# Fitting a minibinder to a DUF4325 domain

An exposed isoleucine sat on a helix of our target, a DUF4325 domain-containing protein from Pseudomonadota, making a greasy spot between two aspartates. Against it lay a 66-residue minibinder. Every structure and outcome here was a computational prediction, and none came from an assay.

The target: MTVAQRNRVRTINILNEFSRTPGGRYYTDGPASGQKFREEVLIPALAENDHLTIEMDGTRGYPSSFLEEAFGGLVREMKWSREEFQRRITLRASPDFSIYISDINFHVSKASDGGRR

The starting binder: SIRRIVREIIREIRRYGRDYYEYYMIRKTEDGYKLTFFADDGEVIVEIVLPEDEAREVLRELREYL

The predicted pose of the binder on its target:
């Protein structure tokens, strides 16, 4: 008999739960920075949930520094491989916003590979 | 061609006095995807509008170059 395992899954909608205008890398860069999203939204949610789905649509877009600090920074802080990131995080976007998913995947790949040399 | 576009963007960054940009912004517009490259003081170094497929290819190449 297999014990049913509860996987806690949470959807985080960036527009509704964080900012319409994400921007900046660090706290000192503005009120909706990548560092803030990582520290105050992603990390606490990962402590409470096995998987996060991140809905990206509806913001005015995402500067590369925001995405790199939030998601590249997450991978560096957690010391995750890209595979570990994919097990814990699903990114969702409409076609118009899918280019930001491409950006995140690049930043995560680079951050997870950063110790190889 | 994509290579020519990438070369032109790199030339503008270097004319600004840098080896690379500080960050970029991607925004969908009615005319395509607008790529804006910024210096560390928030000043725009270069801005270009491209069709989606070209924007993706340009960014892929720039990440490898810079």
């Amino acid at each position: 008999m297999t014990v049913a395992q509860r996987n806690r899954v949470r959807t985080i909608n960036i527009l509704n739960e964080f900012s319409r205008t994400p921007g900046g890398r660090y706290y000192t860069d503005g009120p909706a920075s990548g560092q803030k999203f990582r520290e105050e939204v992603l990390i606490p949610a990962l402590a409470e949930n096995d998987h996060l789905t991140i809905e990206m649509d509806g913001t005015r877009g995402y500067p590369s520094s925001f995405l790199e600090e939030a998601f590249g920074g997450l991978v560096r802080e957690m010391k995750w491989s890209r595979e570990e990131f994919q097990r814990r995080i699903t990114l969702r976007a409409s076609p118009d916003f899918s280019i930001y998913i491409s950006d995140i995947n690049f930043h995560v790949s680079k951050a997870s590979d950063g110790g190889r040399r | 061609s994509i290579r020519r576009i990438v070369r032109e963007i790199i030339r503008e960054i270097r004319r600004y006095g840098r080896d690379y940009y500080e960050y970029y912004m991607i925004r969908k517009t009615e005319d395509g995807y607008k790529l804006t490259f910024f210096a560390d003081d928030g000043e725009v170094i270069v801005e270009i509008v491209l069709p989606e497929d070209e924007a993706r290819e340009v960014l892929r190449e720039l990440r490898e170059y810079l």

That isoleucine was the target's I99, and the aspartates were D96 and D103. The binder's first strand ran along target residues R60 to S64, while its second strand and second helix reached the surface around I99. Each round made mutations in the binder, always starting from the running best.

## Round 1

We began with Y24->H + K28->R. The tyrosine had hydrogen-bonded to target S64 and D103, and the lysine had formed a salt bridge with target D96.

The pair probably impaired binding, by prediction, and was dropped. No reliable pose emerged. Histidine may have been too short to replace tyrosine, but neither mutation was tested alone.

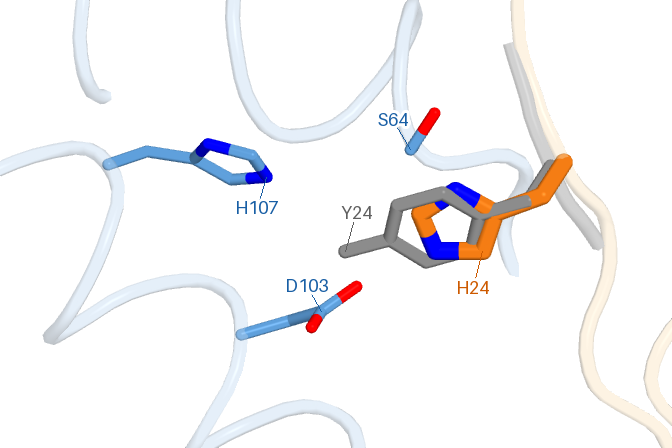
Y24->H is laid onto the earlier pose near target S64, D103 and H107, with the old side chain gray, the new one orange and target residues blue. Throughout, dashed lines are the polar contacts of just the one model drawn; the text counts only contacts that most of the models share.

## Round 2

Next came I13->L + E52->K. The isoleucine, in the first helix, had made no lasting target contact; the glutamate, in the second, had grazed target P95.

Under these mutations, predicted affinity went up sharply, giving a new running best. K52 only brushed target P95 and D96, though a positive charge plausibly suited that acidic neighborhood. Binder L59 took over from R56 against target I99, and the backbone of binder L66 bonded to target K110. The two mutations' shares could not be separated.

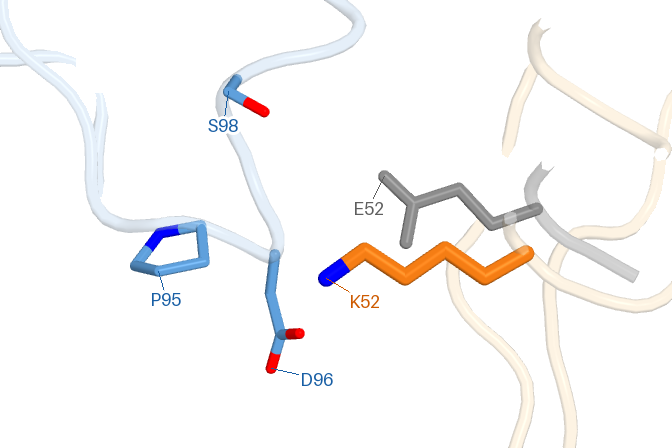
E52->K is shown with target P95, D96 and S98.

## Round 3

R27->I replaced a first-strand arginine that had hydrogen-bonded to the backbone of target R60, close to that residue's own positive charge.

It would seem that R27->I left modelled affinity higher, and it was carried forward. The isoleucine only skimmed target R60 and Y100. Relief from charge repulsion likely outweighed the lost hydrogen bond.

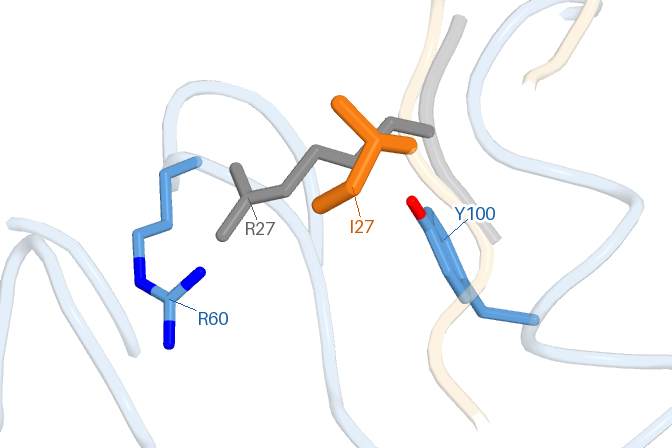
R27->I is shown with target R60 and Y100.

## Round 4

Now consider Y33->W + R63->T. The second-strand tyrosine had touched target I99 and bonded to D96's backbone. The second-helix arginine had engaged target S102 and F106 and formed a salt bridge with D103.

Against the target, this variant was predicted to perform worse than the running best. W33 rested on target D96 and I99, and T63 kept only F106. Losing the polar bonds may explain the decline.

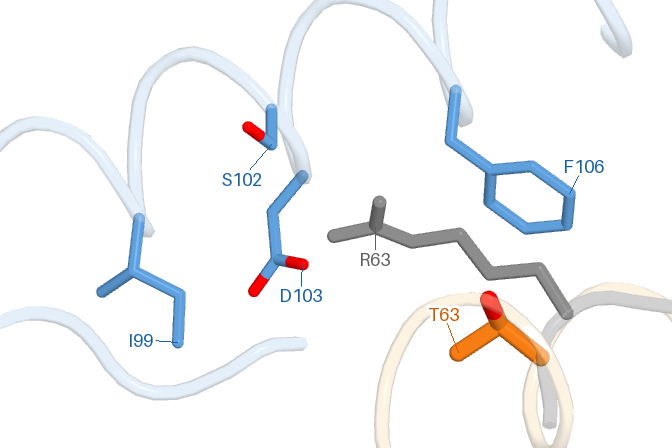
R63->T is shown with target I99, S102, D103 and F106.

## Round 5

R18->K + D31->E + D53->E changed two loop residues and one in the second helix, none in regular contact with the target.

Due to these mutations, the computed interaction was undermined. Binder K52 took over hydrogen bonds to target P95 and S98 from R56, and binder L59 left target I99. Every charge was preserved, so the effect was presumably indirect.

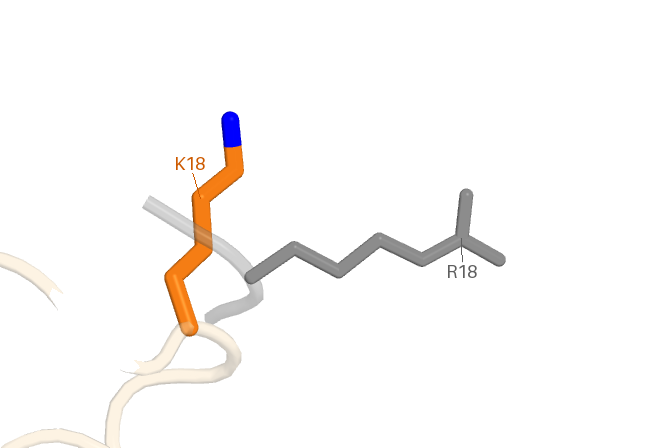
R18->K is shown with the old binder laid onto the new pose.

## Round 6

E22->K reversed a first-strand charge that had no stable partner on the target.

Should it be made, the prediction said, recognition of the target would deteriorate. The lysine found no partner either, and the contacts offered no explanation.

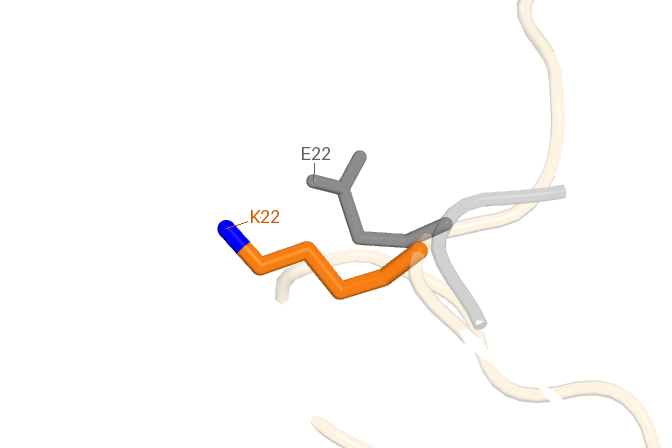
E22->K is shown with no target residue close enough to draw.

## Round 7

L59->F enlarged a second-helix leucine that had leaned on target I99.

In the model, this probably impaired binding. Phenylalanine still met I99, suggesting that a rigid ring fitted the space less well than leucine.

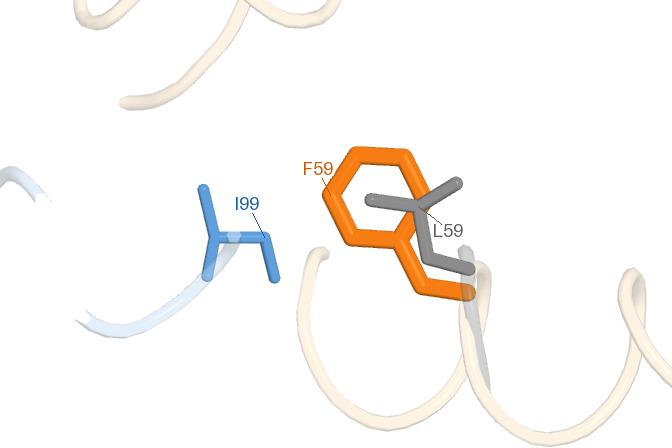
L59->F is shown with target I99.

## Round 8

Then came K28->N + R63->Y + L66->E. On the target, the lysine had touched D96, the arginine had held S102, D103 and F106, and the terminal leucine's backbone had bonded to K110.

Under these mutations, expected affinity went down. N28 hydrogen-bonded to target D96, and Y63 to D103, H107 and K110, while E66 hardly reached K110. The new bonds apparently failed to repay losses that included the D103 salt bridge and binder L59's contact with target I99.

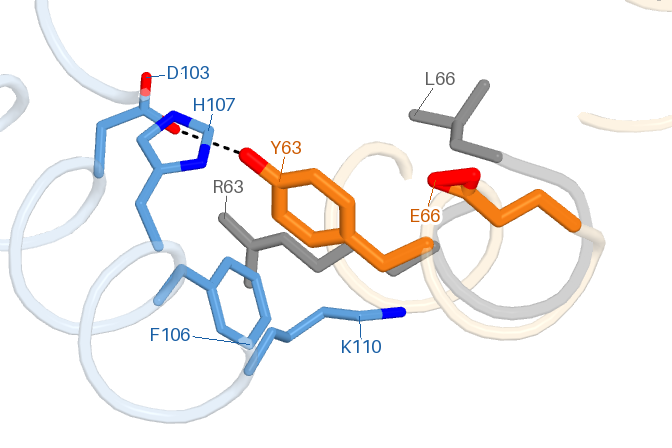
R63->Y + L66->E is shown near target D103, F106, H107 and K110, with the old binder laid onto the new pose.

## Round 9

I27->F + R63->H + L66->W introduced three rings. The isoleucine had skimmed target R60 and Y100, the arginine had paired with D103, and the leucine had bonded to K110.

It would seem that they left predicted affinity far lower. F27 made no lasting contact, H63 kept target F106 and a hydrogen bond to D103, and W66 only grazed K110, R116 and R117. The missing salt bridge and terminal hydrogen bond were plausible causes.

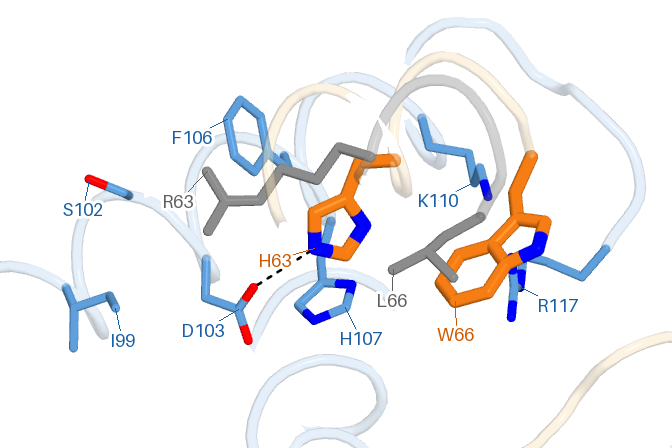
R63->H + L66->W is shown with target residues including D103, F106, K110 and R117.

## Round 10

In Y23->A + L59->V + L66->F, the tyrosine had lightly touched target P63 to S65, while the leucines had met I99 and K110 respectively.

This variant performed far worse than the running best in the calculation. A23 no longer reached target P63, V59 scarcely met I99, and F66 lost the K110 bond. Shortening two side chains may have loosened the packing.

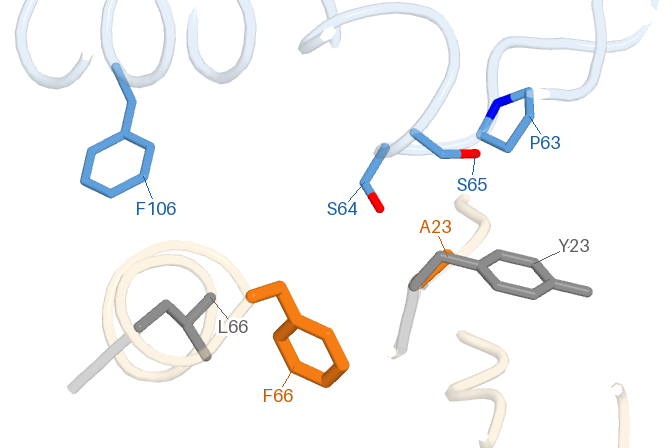
Y23->A + L66->F is shown with target P63, S64, S65 and F106.

## Round 11

D53->E + R56->L altered the second helix. The aspartate had lacked a steady partner; the arginine had hydrogen-bonded to target S98 and P95's backbone.

Due to this pair, the modelled interaction was severely undermined. L56 settled on target I99, but binder L59 lost I99 and binder R63 lost target S102. The helix may have shifted, and either mutation could have been responsible.

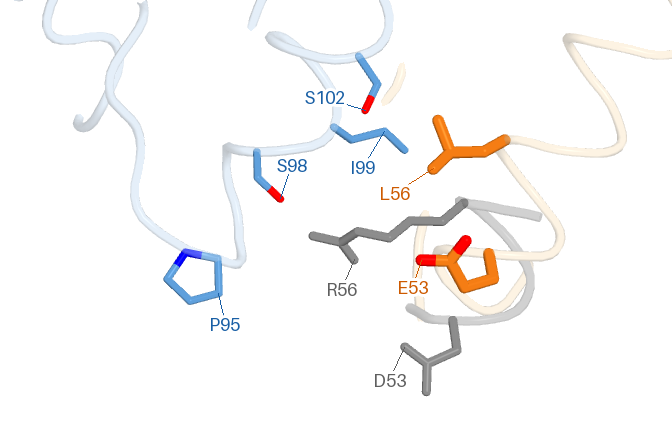
D53->E + R56->L is shown with target P95, S98, I99 and S102.

## Round 12

Take I26->E + Y33->Q + R63->K. The isoleucine and tyrosine had both covered target I99, and the arginine had held S102, D103 and F106.

Were these made, recognition was expected to deteriorate greatly. No dependable pose was found. Surrounding a hydrophobic residue with polar groups, one of them an acid near the target's aspartates, seemed a likely cause.

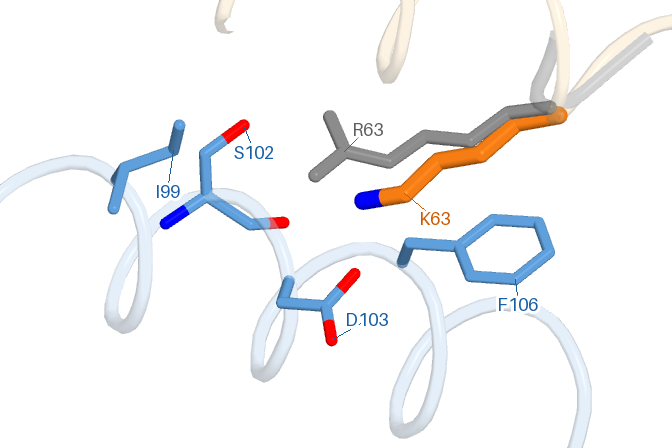
R63->K is laid onto the earlier pose near target I99, S102, D103 and F106.

## Round 13

R3->E + E22->K reversed charges in the first helix and first strand, neither in sustained contact with the target.

The pair probably impaired binding, as computed. Both new residues stayed off the target, although binder M25 gained contact with target G61. As with E22->K alone, the interface did not explain the loss.

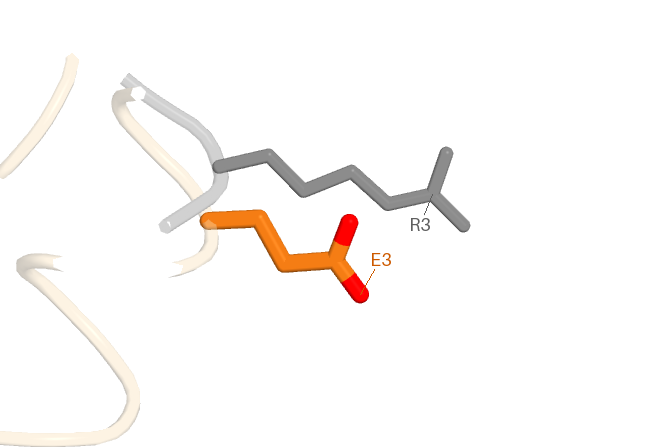
R3->E is shown with no target residue in drawing range.

## Round 14

Y24->I + K28->R revisited the tyrosine bonded to target S64 and D103, and the lysine resting on D96.

Under this pair, predicted affinity fell steeply, and no trustworthy pose remained. Isoleucine had no hydroxyl to offer D103, a plausible cost, although K28->R accompanied both replacements of the tyrosine and could have shared the blame.

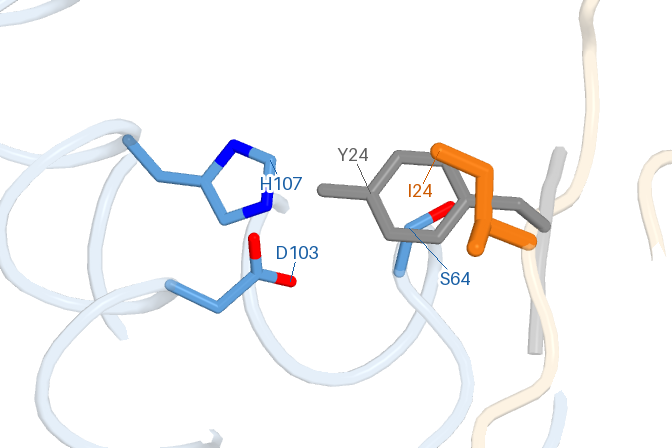
Y24->I is laid onto the earlier pose near target S64, D103 and H107.

## Round 15

R18->K + Y21->F + R56->L changed two loop residues without steady target contacts, along with the arginine bonded to target P95 and S98.

It would seem that the trio left computed affinity higher, and it became the running best. L56 packed against target I99 and S102, again with binder L59 leaving I99. Binder Y24 gained a hydrogen bond to target H107, and binder I26 met target D103. Since R56->L had also appeared in round 11's loss, its value apparently depended on the accompanying mutations.

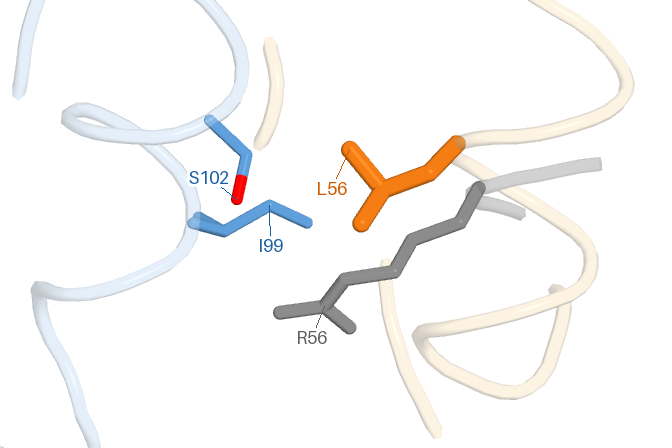
R56->L is shown near target I99 and S102, with the old binder laid onto the new pose.

## Round 16

K52->E + E54->V + R60->E all fell in the binder's second helix. The lysine had by now engaged target S98 and I99, the glutamate had no regular partner, and the arginine had brushed F106.

Against the target, the variant was predicted to fare far worse than the running best. E52 sat near the like charge of target D96, and binder Y24 lost its bond to target H107. Repulsion would fit round 2, though position 52 was never changed alone.

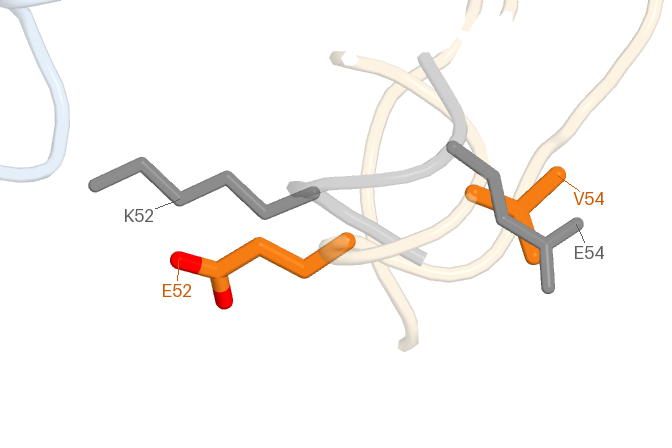
K52->E + E54->V is shown with the old binder laid onto the new pose.

## Round 17

In L13->Y + I27->R + D53->E, only the isoleucine had touched the target, lightly, at R60 and Y100.

Due to these mutations, the predicted interaction was badly undermined, leaving no credible pose. Arginine may have restored the repulsion with target R60, and a bulky tyrosine might have disturbed the binder's fold.

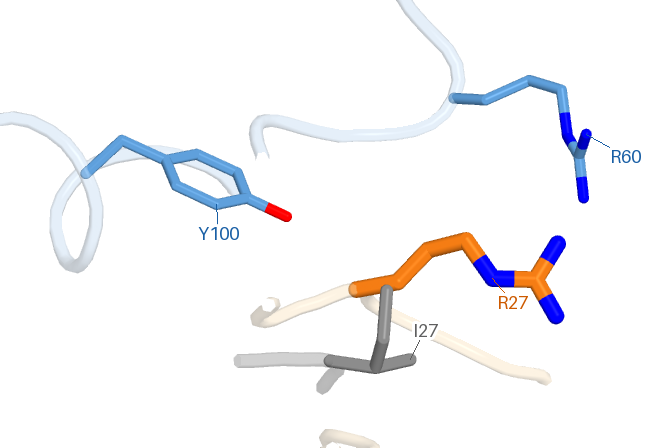
I27->R is shown with target R60 and Y100.

## What the target wanted

The best design came from round 15 and was predicted to bind far better than the start, in a confident pose. It carried I13->L + R18->K + Y21->F + R27->I + E52->K + R56->L.

Its sequence: SIRRIVREIIRELRRYGKDYFEYYMIIKTEDGYKLTFFADDGEVIVEIVLPKDEALEVLRELREYL

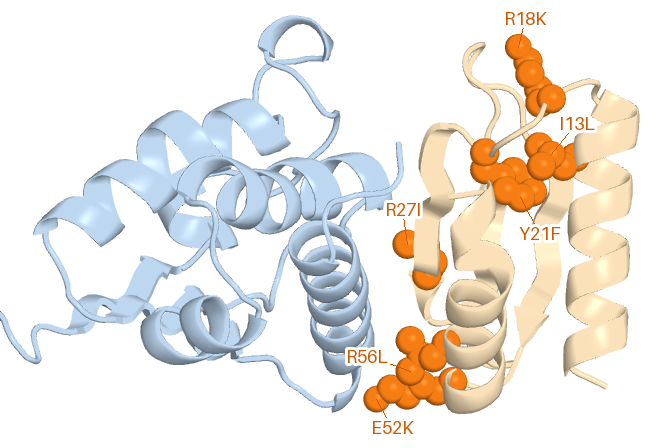
The whole final complex has the target in pale blue and the binder in pale orange, with side chains that differ from the start as orange spheres.

So what did the predictions favor? First, a strand anchored by binder Y24, pairing backbones with target S64 and hydrogen-bonding to D103 and H107. Beside it, the large side chains of binder Y23 and M25 covered target G61 to P63.

Second, they favored a hydrophobic cover for target I99, supplied by binder I26, Y33 and L56, with leucine preferred to phenylalanine at 59.

Third, they favored compatible charges: binder lysines at 28 and 52 near target D96, and neutral isoleucine at 27 beside target R60. Binder R63 and L66 ended up against target F106, with the arginine's salt bridge now going to D113. Every variant replacing either fared worse, though always alongside other mutations.

The predictions argued against like charges facing each other, polar replacements for binder I26 and Y33, and giving up Y24. They also disfavored E22->K and every combination containing D53->E, so even positions without a steady target contact deserved care.